# Exploring a nanobody interface with a PadR domain

The starting design is a 123-residue nanobody that sits against a largely helical surface of its target, a transcription regulator PadR N-terminal domain-containing protein from Thermoplasmatales. Its CDR3 loop supplies most of the hydrophobic contact, while CDR2 adds polar bonds. The structures are predicted, and every binding verdict is computed from them rather than measured.

Target: MRNELILKGTINLLILTQISKKPMYGYAIEKEINSMINTPLPTGTIYTLLHNLENRNFIKFTVKKNNNGRISKIYEITPDGKKFLKFHLEPLNTVSMIIKYLISEIPKIT

Starting design: QVQLVESGGGLAKPGGSLRLSCVATGTISSYILMGWYRQAPGKDRELVAEITSGGITFYADSVKGRFTISRDDAKNAVYLQMSDLKSEDTAVYYCNIFRPRGFLSIGGFKTYWGQGTRVTVSS

The two are predicted to dock like this:
Amino acid sequence: MRNELILKGTINLLILTQISKKPMYGYAIEKEINSMINTPLPTGTIYTLLHNLENRNFIKFTVKKNNNGRISKIYEITPDGKKFLKFHLEPLNTVSMIIKYLISEIPKIT
Amino acid sequence: QVQLVESGGGLAKPGGSLRLSCVATGTISSYILMGWYRQAPGKDRELVAEITSGGITFYADSVKGRFTISRDDAKNAVYLQMSDLKSEDTAVYYCNIFRPRGFLSIGGFKTYWGQGTRVTVSS
Repeated sequence: MRNELILKGTINLLILTQISKKPMYGYAIEKEINSMINTPLPTGTIYTLLHNLENRNFIKFTVKKNNNGRISKIYEITPDGKKFLKFHLEPLNTVSMIIKYLISEIPKIT
Repeated sequence: QVQLVESGGGLAKPGGSLRLSCVATGTISSYILMGWYRQAPGKDRELVAEITSGGITFYADSVKGRFTISRDDAKNAVYLQMSDLKSEDTAVYYCNIFRPRGFLSIGGFKTYWGQGTRVTVSS
């Protein structure tokens, strides 16, 4: 239930933030994001988001053949993906302040 | 539509200074990322500097401490003050504006590029 309250938009920013540090395999991205939100997303959610981000050219992948012959996708952020992150800095700060205020006021409702 | 017009490029000596200007026309929201990129012959276009609507700046390591980006929202303009110019700064410099459709939305974003202004640094 809690993962249904998390906006896909915020998960997209988490994905971009993680891969901006270094290129990552899809399974590693999924593991990291699920750990950060402390609630597993429905199966396949991360891969759907990766597909959408790629379609918008915010990420790209390369194919890498592992030592055992398996093929894996390594994702990396694009310049447009970095711009998308940078654009959100001030709006996120504003929303954070609004959320903090709401959290302090809602318990006061009688 | 947004159109970008760069100016201020030219010839400089090593150690010299130039100031690039970019003026945007059309309707612009206050929540856009503006920046400068450059492309040297035979190389990929690379980030030089970016500035948010709130004035937070980002610089490539190669230009930190030498270049300063600024913006004037009343004039729809972004500037690049280049100081201590080096031969490796020789490139065509492009103004860039990134405008997403909305907060958290990956759909409908727009990227605008200028035609470029040439900067040549030679002894």

Numbering is sequential along each chain, not by an antibody scheme. Substituted residues always belong to the binder.

## 1. p.Leu33Phe + p.Ser53Ile + p.Phe109Glu

Leu33 rests against target Lys83 and Lys86, Ser53 grazes Glu90, and Phe109 meets target Arg56, Phe58 and Asp80. Are these substitutions likely to reinforce the interaction?

Prediction: No, they likely undermine it. No reliable pose emerges, though glutamate may be repelled by target Asp80.

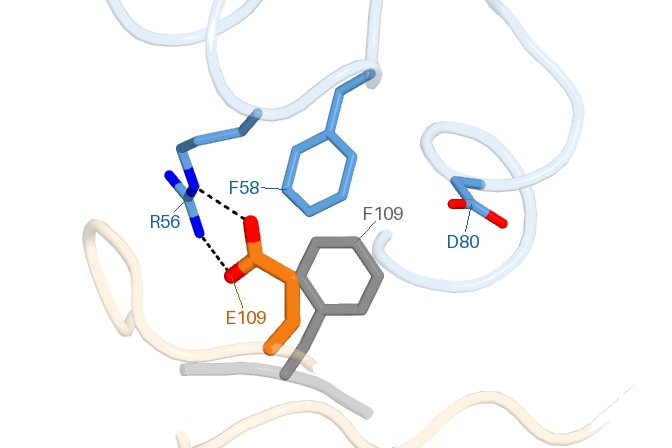
p.Phe109Glu, old side chain gray and new orange, with target Arg56, Phe58 and Asp80 in blue. Only one of the repeated predictions is pictured each time, with dashes for its possible hydrogen bonds; the description keeps to bonds found in a majority of the models.

## 2. p.Phe98Trp + p.Phe103Leu + p.Ser105Met + p.Gly107Trp

In CDR3, Phe98 contacts target Lys83 and Phe84, and Phe103 covers His88, Pro91, Leu92 and Val95. Ser105 and Gly107 skim target Phe84 and Arg56, respectively. Claim: this candidate binds better than the current lead. Agree or disagree?

Prediction: Disagree; it binds far worse. Its placement is uncertain, but shrinking one side chain while enlarging the others may spoil the loop's fit.

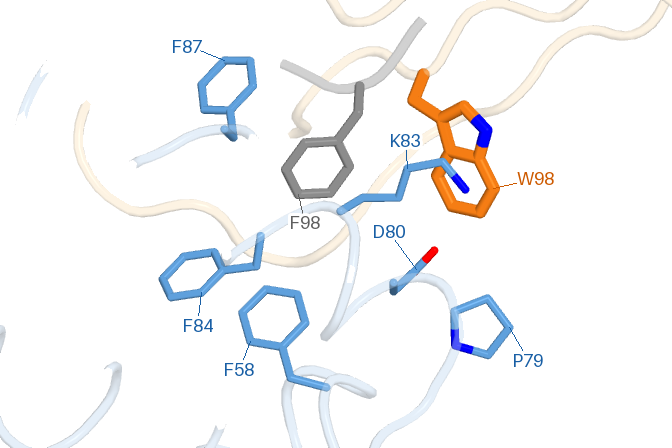
p.Phe98Trp beside target Lys83, Phe84 and Phe87.

## 3. p.Thr111Asn

Thr111, in CDR3, hardly reaches target Asp80 and Lys83. Does this candidate outperform the current lead at binding?

Prediction: Yes, it outperforms and becomes the lead. Asn111 hydrogen-bonds to both residues, probably because its amide can donate to aspartate and accept from lysine.

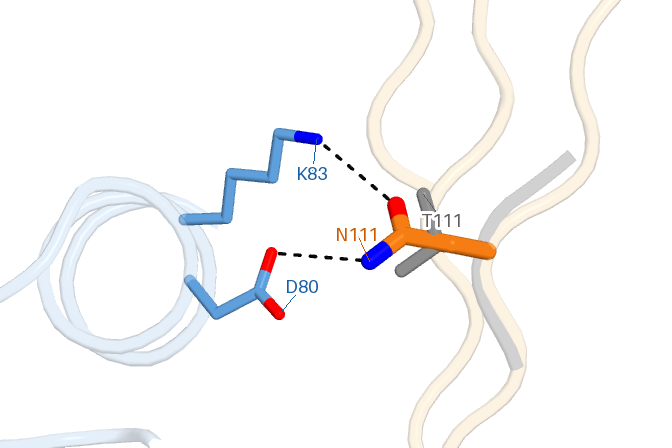
p.Thr111Asn with target Asp80 and Lys83.

## 4. p.Thr52Ile + p.Asn96Val + p.Ile106Pro

Thr52 hydrogen-bonds to target Glu90, and Asn96 to Lys83. Ile106 nestles among target Asn52, Leu53, Arg56, Phe58 and Phe84. Would this candidate be preferred for engaging the target?

Prediction: No, the current lead binds far better. The pose is unresolved, but neither isoleucine nor valine offers side-chain hydrogen bonds, and proline may distort CDR3.

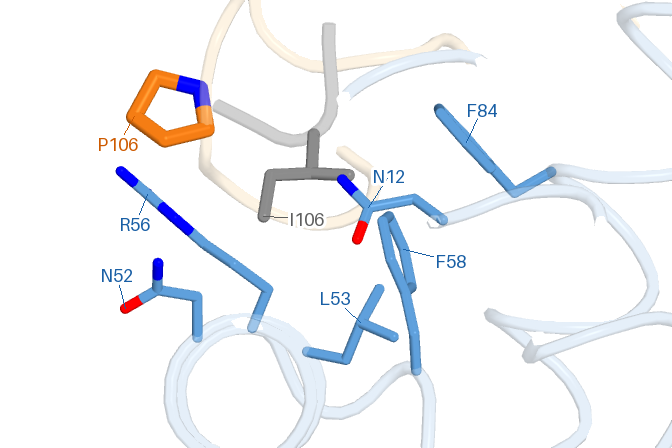
p.Ile106Pro, overlaid on the earlier pose, near target Arg56, Phe58 and Phe84.

## 5. p.Leu33Gly + p.Ser53Thr + p.Leu104Ile + p.Ser105Gly

Leu33 contacts target Lys83 and Lys86, while the serines brush Glu90 and Phe84. Leu104 lies against target Gly9 and Leu13, its backbone hydrogen-bonded to His88. What affinity change is expected?

Prediction: A large decrease. The candidate cannot be placed reliably; the glycines may remove packing and loosen the loops.

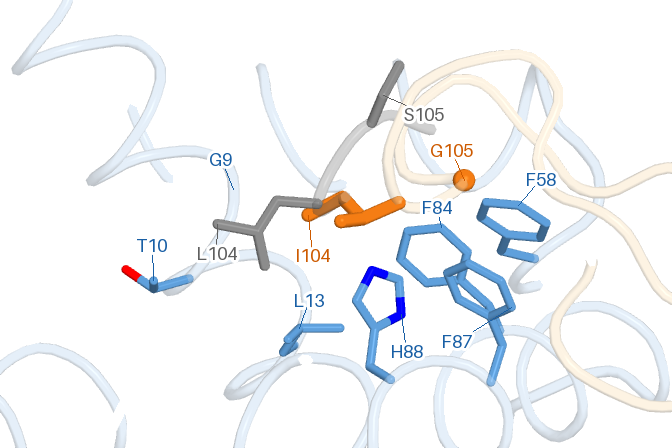
p.Leu104Ile + p.Ser105Gly, overlaid on the earlier pose, near target Gly9, Leu13 and Phe84.

## 6. p.Phe58Val + p.Phe98Arg + p.Phe109Trp

Binder Phe58 leans on target Lys86. Phe98 contacts target Phe58, Lys83, Phe84 and Phe87, and Phe109 meets target Phe58 and Asp80. Is the interaction likely to be reinforced?

Prediction: No, likely severely undermined. No dependable pose results. Arginine may be poorly accommodated in a hydrophobic patch beside a lysine.

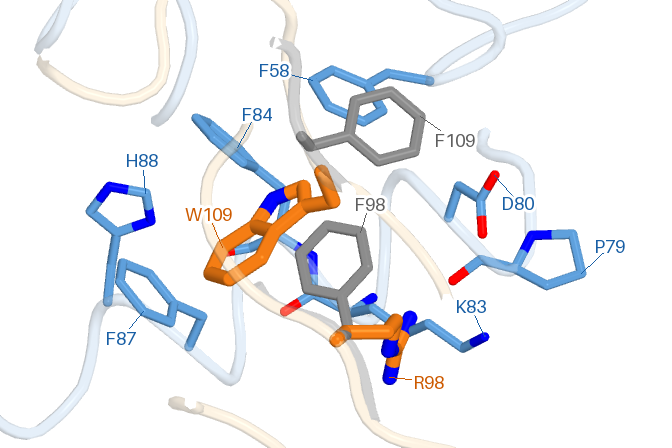
p.Phe98Arg + p.Phe109Trp, overlaid on the earlier pose, near target Phe58, Lys83 and Phe84.

## 7. p.Leu33Phe

Leu33, in CDR1, lies along target Lys83 and Lys86. Claim: this substitution alone improves on the current lead. Agree or disagree?

Prediction: Disagree; it binds worse. Phe33 keeps target Lys86 but trades Lys83 for Phe87, and binder Ile56 gains contact with Glu90. Leucine probably fits the lysines' hydrocarbon stems better than a rigid ring does.

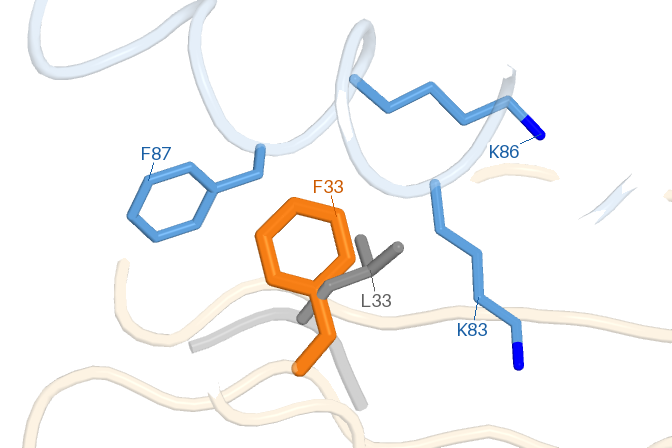
p.Leu33Phe with target Lys83, Lys86 and Phe87.

## 8. p.Gly102Glu + p.Leu104Lys + p.Gly108Leu + p.Asn111Arg

Gly102 skims target Phe87 and His88, and Gly108 skims Arg56. Leu104 engages target Gly9, Leu13 and His88, while Asn111 bonds to Asp80 and Lys83. Does this candidate outperform the current lead?

Prediction: No, it underperforms greatly. Its contacts are uncertain, but Lys104 could bury a charge, and Arg111 could repel target Lys83.

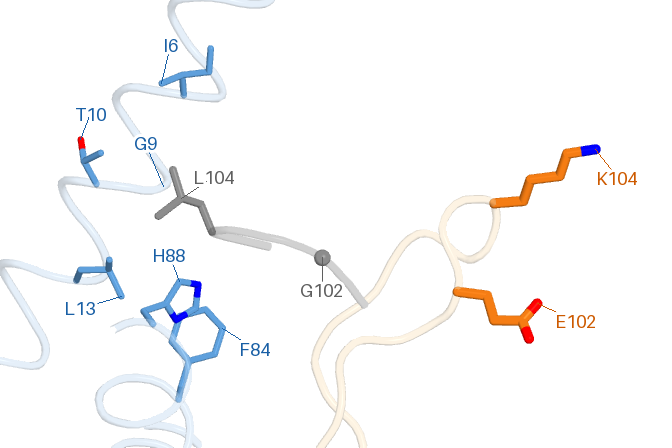
p.Gly102Glu + p.Leu104Lys, overlaid on the earlier pose, near target Gly9, Leu13 and His88.

## 9. p.Phe58Asp + p.Phe109Tyr + p.Asn111Asp

Binder Phe58 touches target Lys86, Phe109 touches target Phe58 and Asp80, and Asn111 bridges Asp80 and Lys83. Would this candidate be preferred?

Prediction: No, the current lead binds better. Asp58 and Asp111 form salt bridges with target Lys86 and Lys83, respectively, and Tyr109 adds a hydrogen bond to Asp80. However, Asp111 sits near that same target aspartate, so repulsion and lost aromatic packing may outweigh the gains.

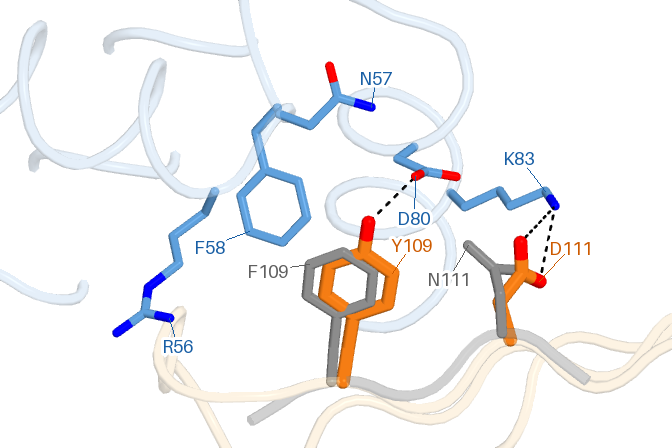
p.Phe109Tyr + p.Asn111Asp beside target Phe58, Asp80 and Lys83.

## 10. p.Pro100Val

Pro100, in CDR3, rests on target Phe84 and Phe87. What is the expected affinity change?

Prediction: None to speak of, so the lead stays. Val100 keeps both contacts, and both it and binder Leu104 now pack against target His88. Either small nonpolar residue seems to suit this spot.

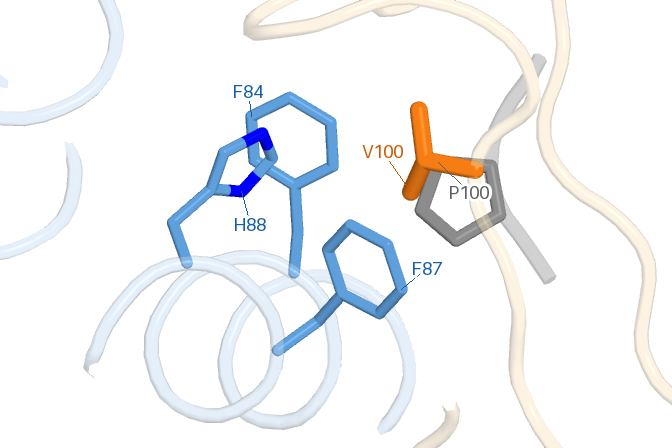
p.Pro100Val with target Phe84, Phe87 and His88.

## 11. p.Ile32Ala + p.Pro100Val + p.Ser105Asp

Pro100 contacts target Phe84 and Phe87; Ser105 grazes the former, and CDR1's Ile32 the latter. Is this combination likely to reinforce the interaction?

Prediction: Yes, likely reinforced, and all three carry forward. Val100 adds target His88, Ala32 and Asp105 remain peripheral, and binder Phe109 loses target Asp80. Since valine alone is neutral, the contacts do not explain the gain.

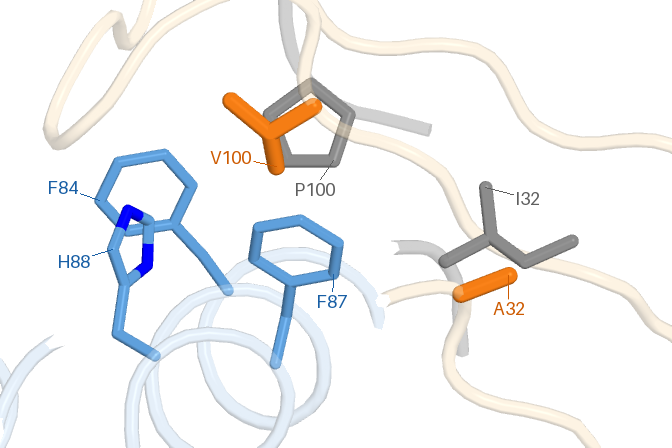
p.Ile32Ala + p.Pro100Val near target Phe84, Phe87 and His88.

## 12. p.Thr52Ser + p.Gly54Ser + p.Ile56Leu + p.Gly102Thr

In CDR2, Thr52 and the Gly54 backbone hydrogen-bond to target Glu90, and Ile56 contacts Leu89. Gly102 brushes target His88. Claim: this candidate is the better binder. Agree or disagree?

Prediction: Disagree; it binds worse than the current lead. The Glu90 bonds persist and Ser54 adds another, but Leu56 scarcely reaches Leu89 and Thr102 has no stable contact. An extra hydrogen bond may not repay the lost packing.

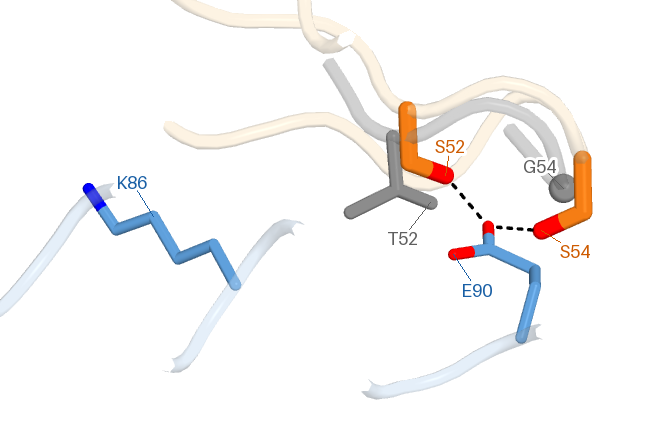
p.Thr52Ser + p.Gly54Ser beside target Lys86 and Glu90.

## 13. p.Gly55Arg + p.Phe103Pro + p.Leu104Phe

Gly55 grazes target Glu90. Phe103 covers target His88, Pro91, Leu92 and Val95, while Leu104 meets Gly9, Leu13 and His88. Does this candidate outperform the current lead?

Prediction: No, it underperforms. Arg55 stays peripheral, Pro103 retains only target Pro91, and binder Val100 loses His88. Phe104 extends to target Leu92 and Val95, apparently without making up for the missing ring at 103.

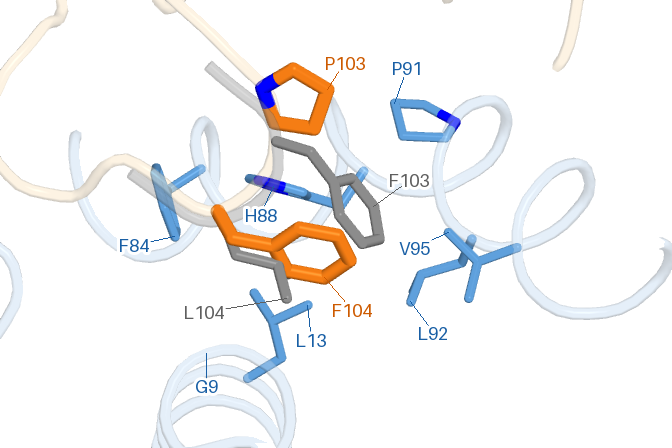
p.Phe103Pro + p.Leu104Phe with target His88, Pro91, Leu92 and Val95.

## 14. p.Tyr31Lys + p.Arg99Lys + p.Gly107Asp + p.Phe109Val

Tyr31, in CDR1, contacts target Phe87, Glu90 and Pro91. Arg99 skims target Phe87, Gly107 skims Arg56, and Phe109 rests on target Phe58. Would this candidate be preferred?

Prediction: Yes, it binds better and becomes the lead. Asp107 forms a salt bridge with target Arg56, and Val109 reaches target Phe58 and Phe84. These gains may outweigh the losses: Lys31, like Lys99, only brushes Phe87, and binder Ile106 loses target Leu53.

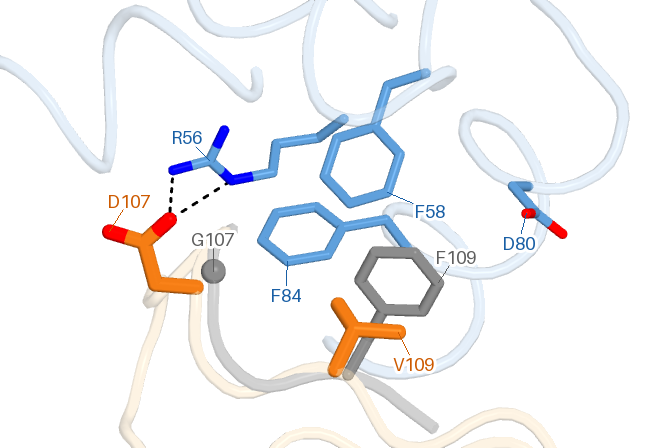
p.Gly107Asp + p.Phe109Val beside target Arg56, Phe58 and Phe84.

## 15. p.Ile56Thr

Ile56, in CDR2, leans on target Leu89. What affinity change is expected?

Prediction: Essentially none, and the lead keeps isoleucine. Thr56 preserves the contact, plausibly because it is similarly branched and still offers a methyl group.

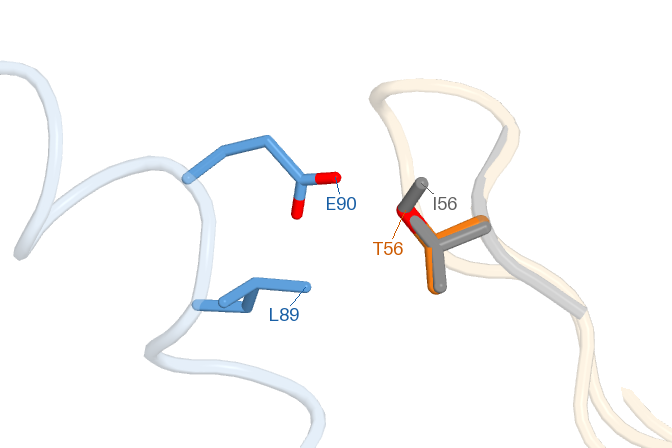
p.Ile56Thr with target Leu89 and Glu90.

## 16. p.Phe58Asp + p.Asn96Trp + p.Leu104Val

Binder Phe58 contacts target Lys86, Asn96 hydrogen-bonds to Lys83, and Leu104 meets target Gly9, Thr10, Leu13 and His88. Is the interaction likely to be reinforced?

Prediction: No, likely greatly undermined. Asp58 pairs with target Lys86, but Trp96 merely presses against Lys83, and binder Asn111 loses its Asp80 bond. Val104 keeps the backbone bond and gains target Ile6, but loses packing with Thr10 and His88. Lost hydrogen bonds and poorer packing probably both contribute.

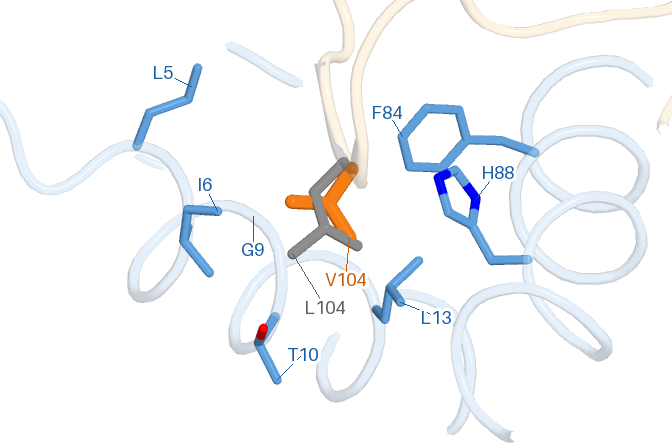
p.Leu104Val near target Ile6, Gly9, Leu13 and His88.

## Which design is best overall?

Candidate 14 is predicted to bind far better than the start, with moderate confidence in its modelled interface. It carries p.Tyr31Lys + p.Ile32Ala + p.Arg99Lys + p.Pro100Val + p.Ser105Asp + p.Gly107Asp + p.Phe109Val + p.Thr111Asn.

Final design: QVQLVESGGGLAKPGGSLRLSCVATGTISSKALMGWYRQAPGKDRELVAEITSGGITFYADSVKGRFTISRDDAKNAVYLQMSDLKSEDTAVYYCNIFKVRGFLDIDGVKNYWGQGTRVTVSS

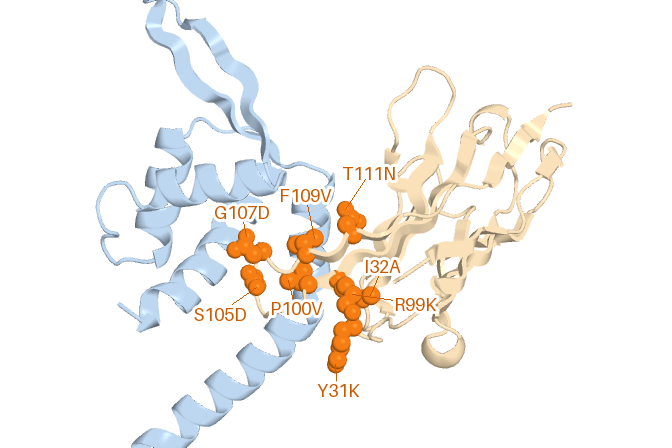
The final complex, target pale blue and binder pale orange, with side chains that differ from the start as orange spheres.

## What does this target want from a binder?

The predictions favor a hydrophobic CDR3 core. Binder Phe98 and valine or proline at 100 cover target Phe84 and Phe87. Phe103 spans target His88, Pro91, Leu92 and Val95, Leu104 fits against Gly9 and Leu13, and Ile106 and Val109 meet target Phe58 and Phe84.

Around that core, they favor matched polar partners. Binder Asn111, bridging target Asp80 and Lys83, is the only improvement isolated to one substitution. The best design also pairs binder Asn96, Glu50, Thr52 and Asp107 with target Lys83, Lys86, Glu90 and Arg56, respectively.

The predictions disfavor phenylalanine at binder position 33. Combined substitutions suggest, less directly, avoiding positive charges at 98 and 104, either charge at 111, proline at 103 or 106, and loss of Asn96 or binder Phe58. Extra hydrogen bonds or salt bridges do not ensure better predicted binding.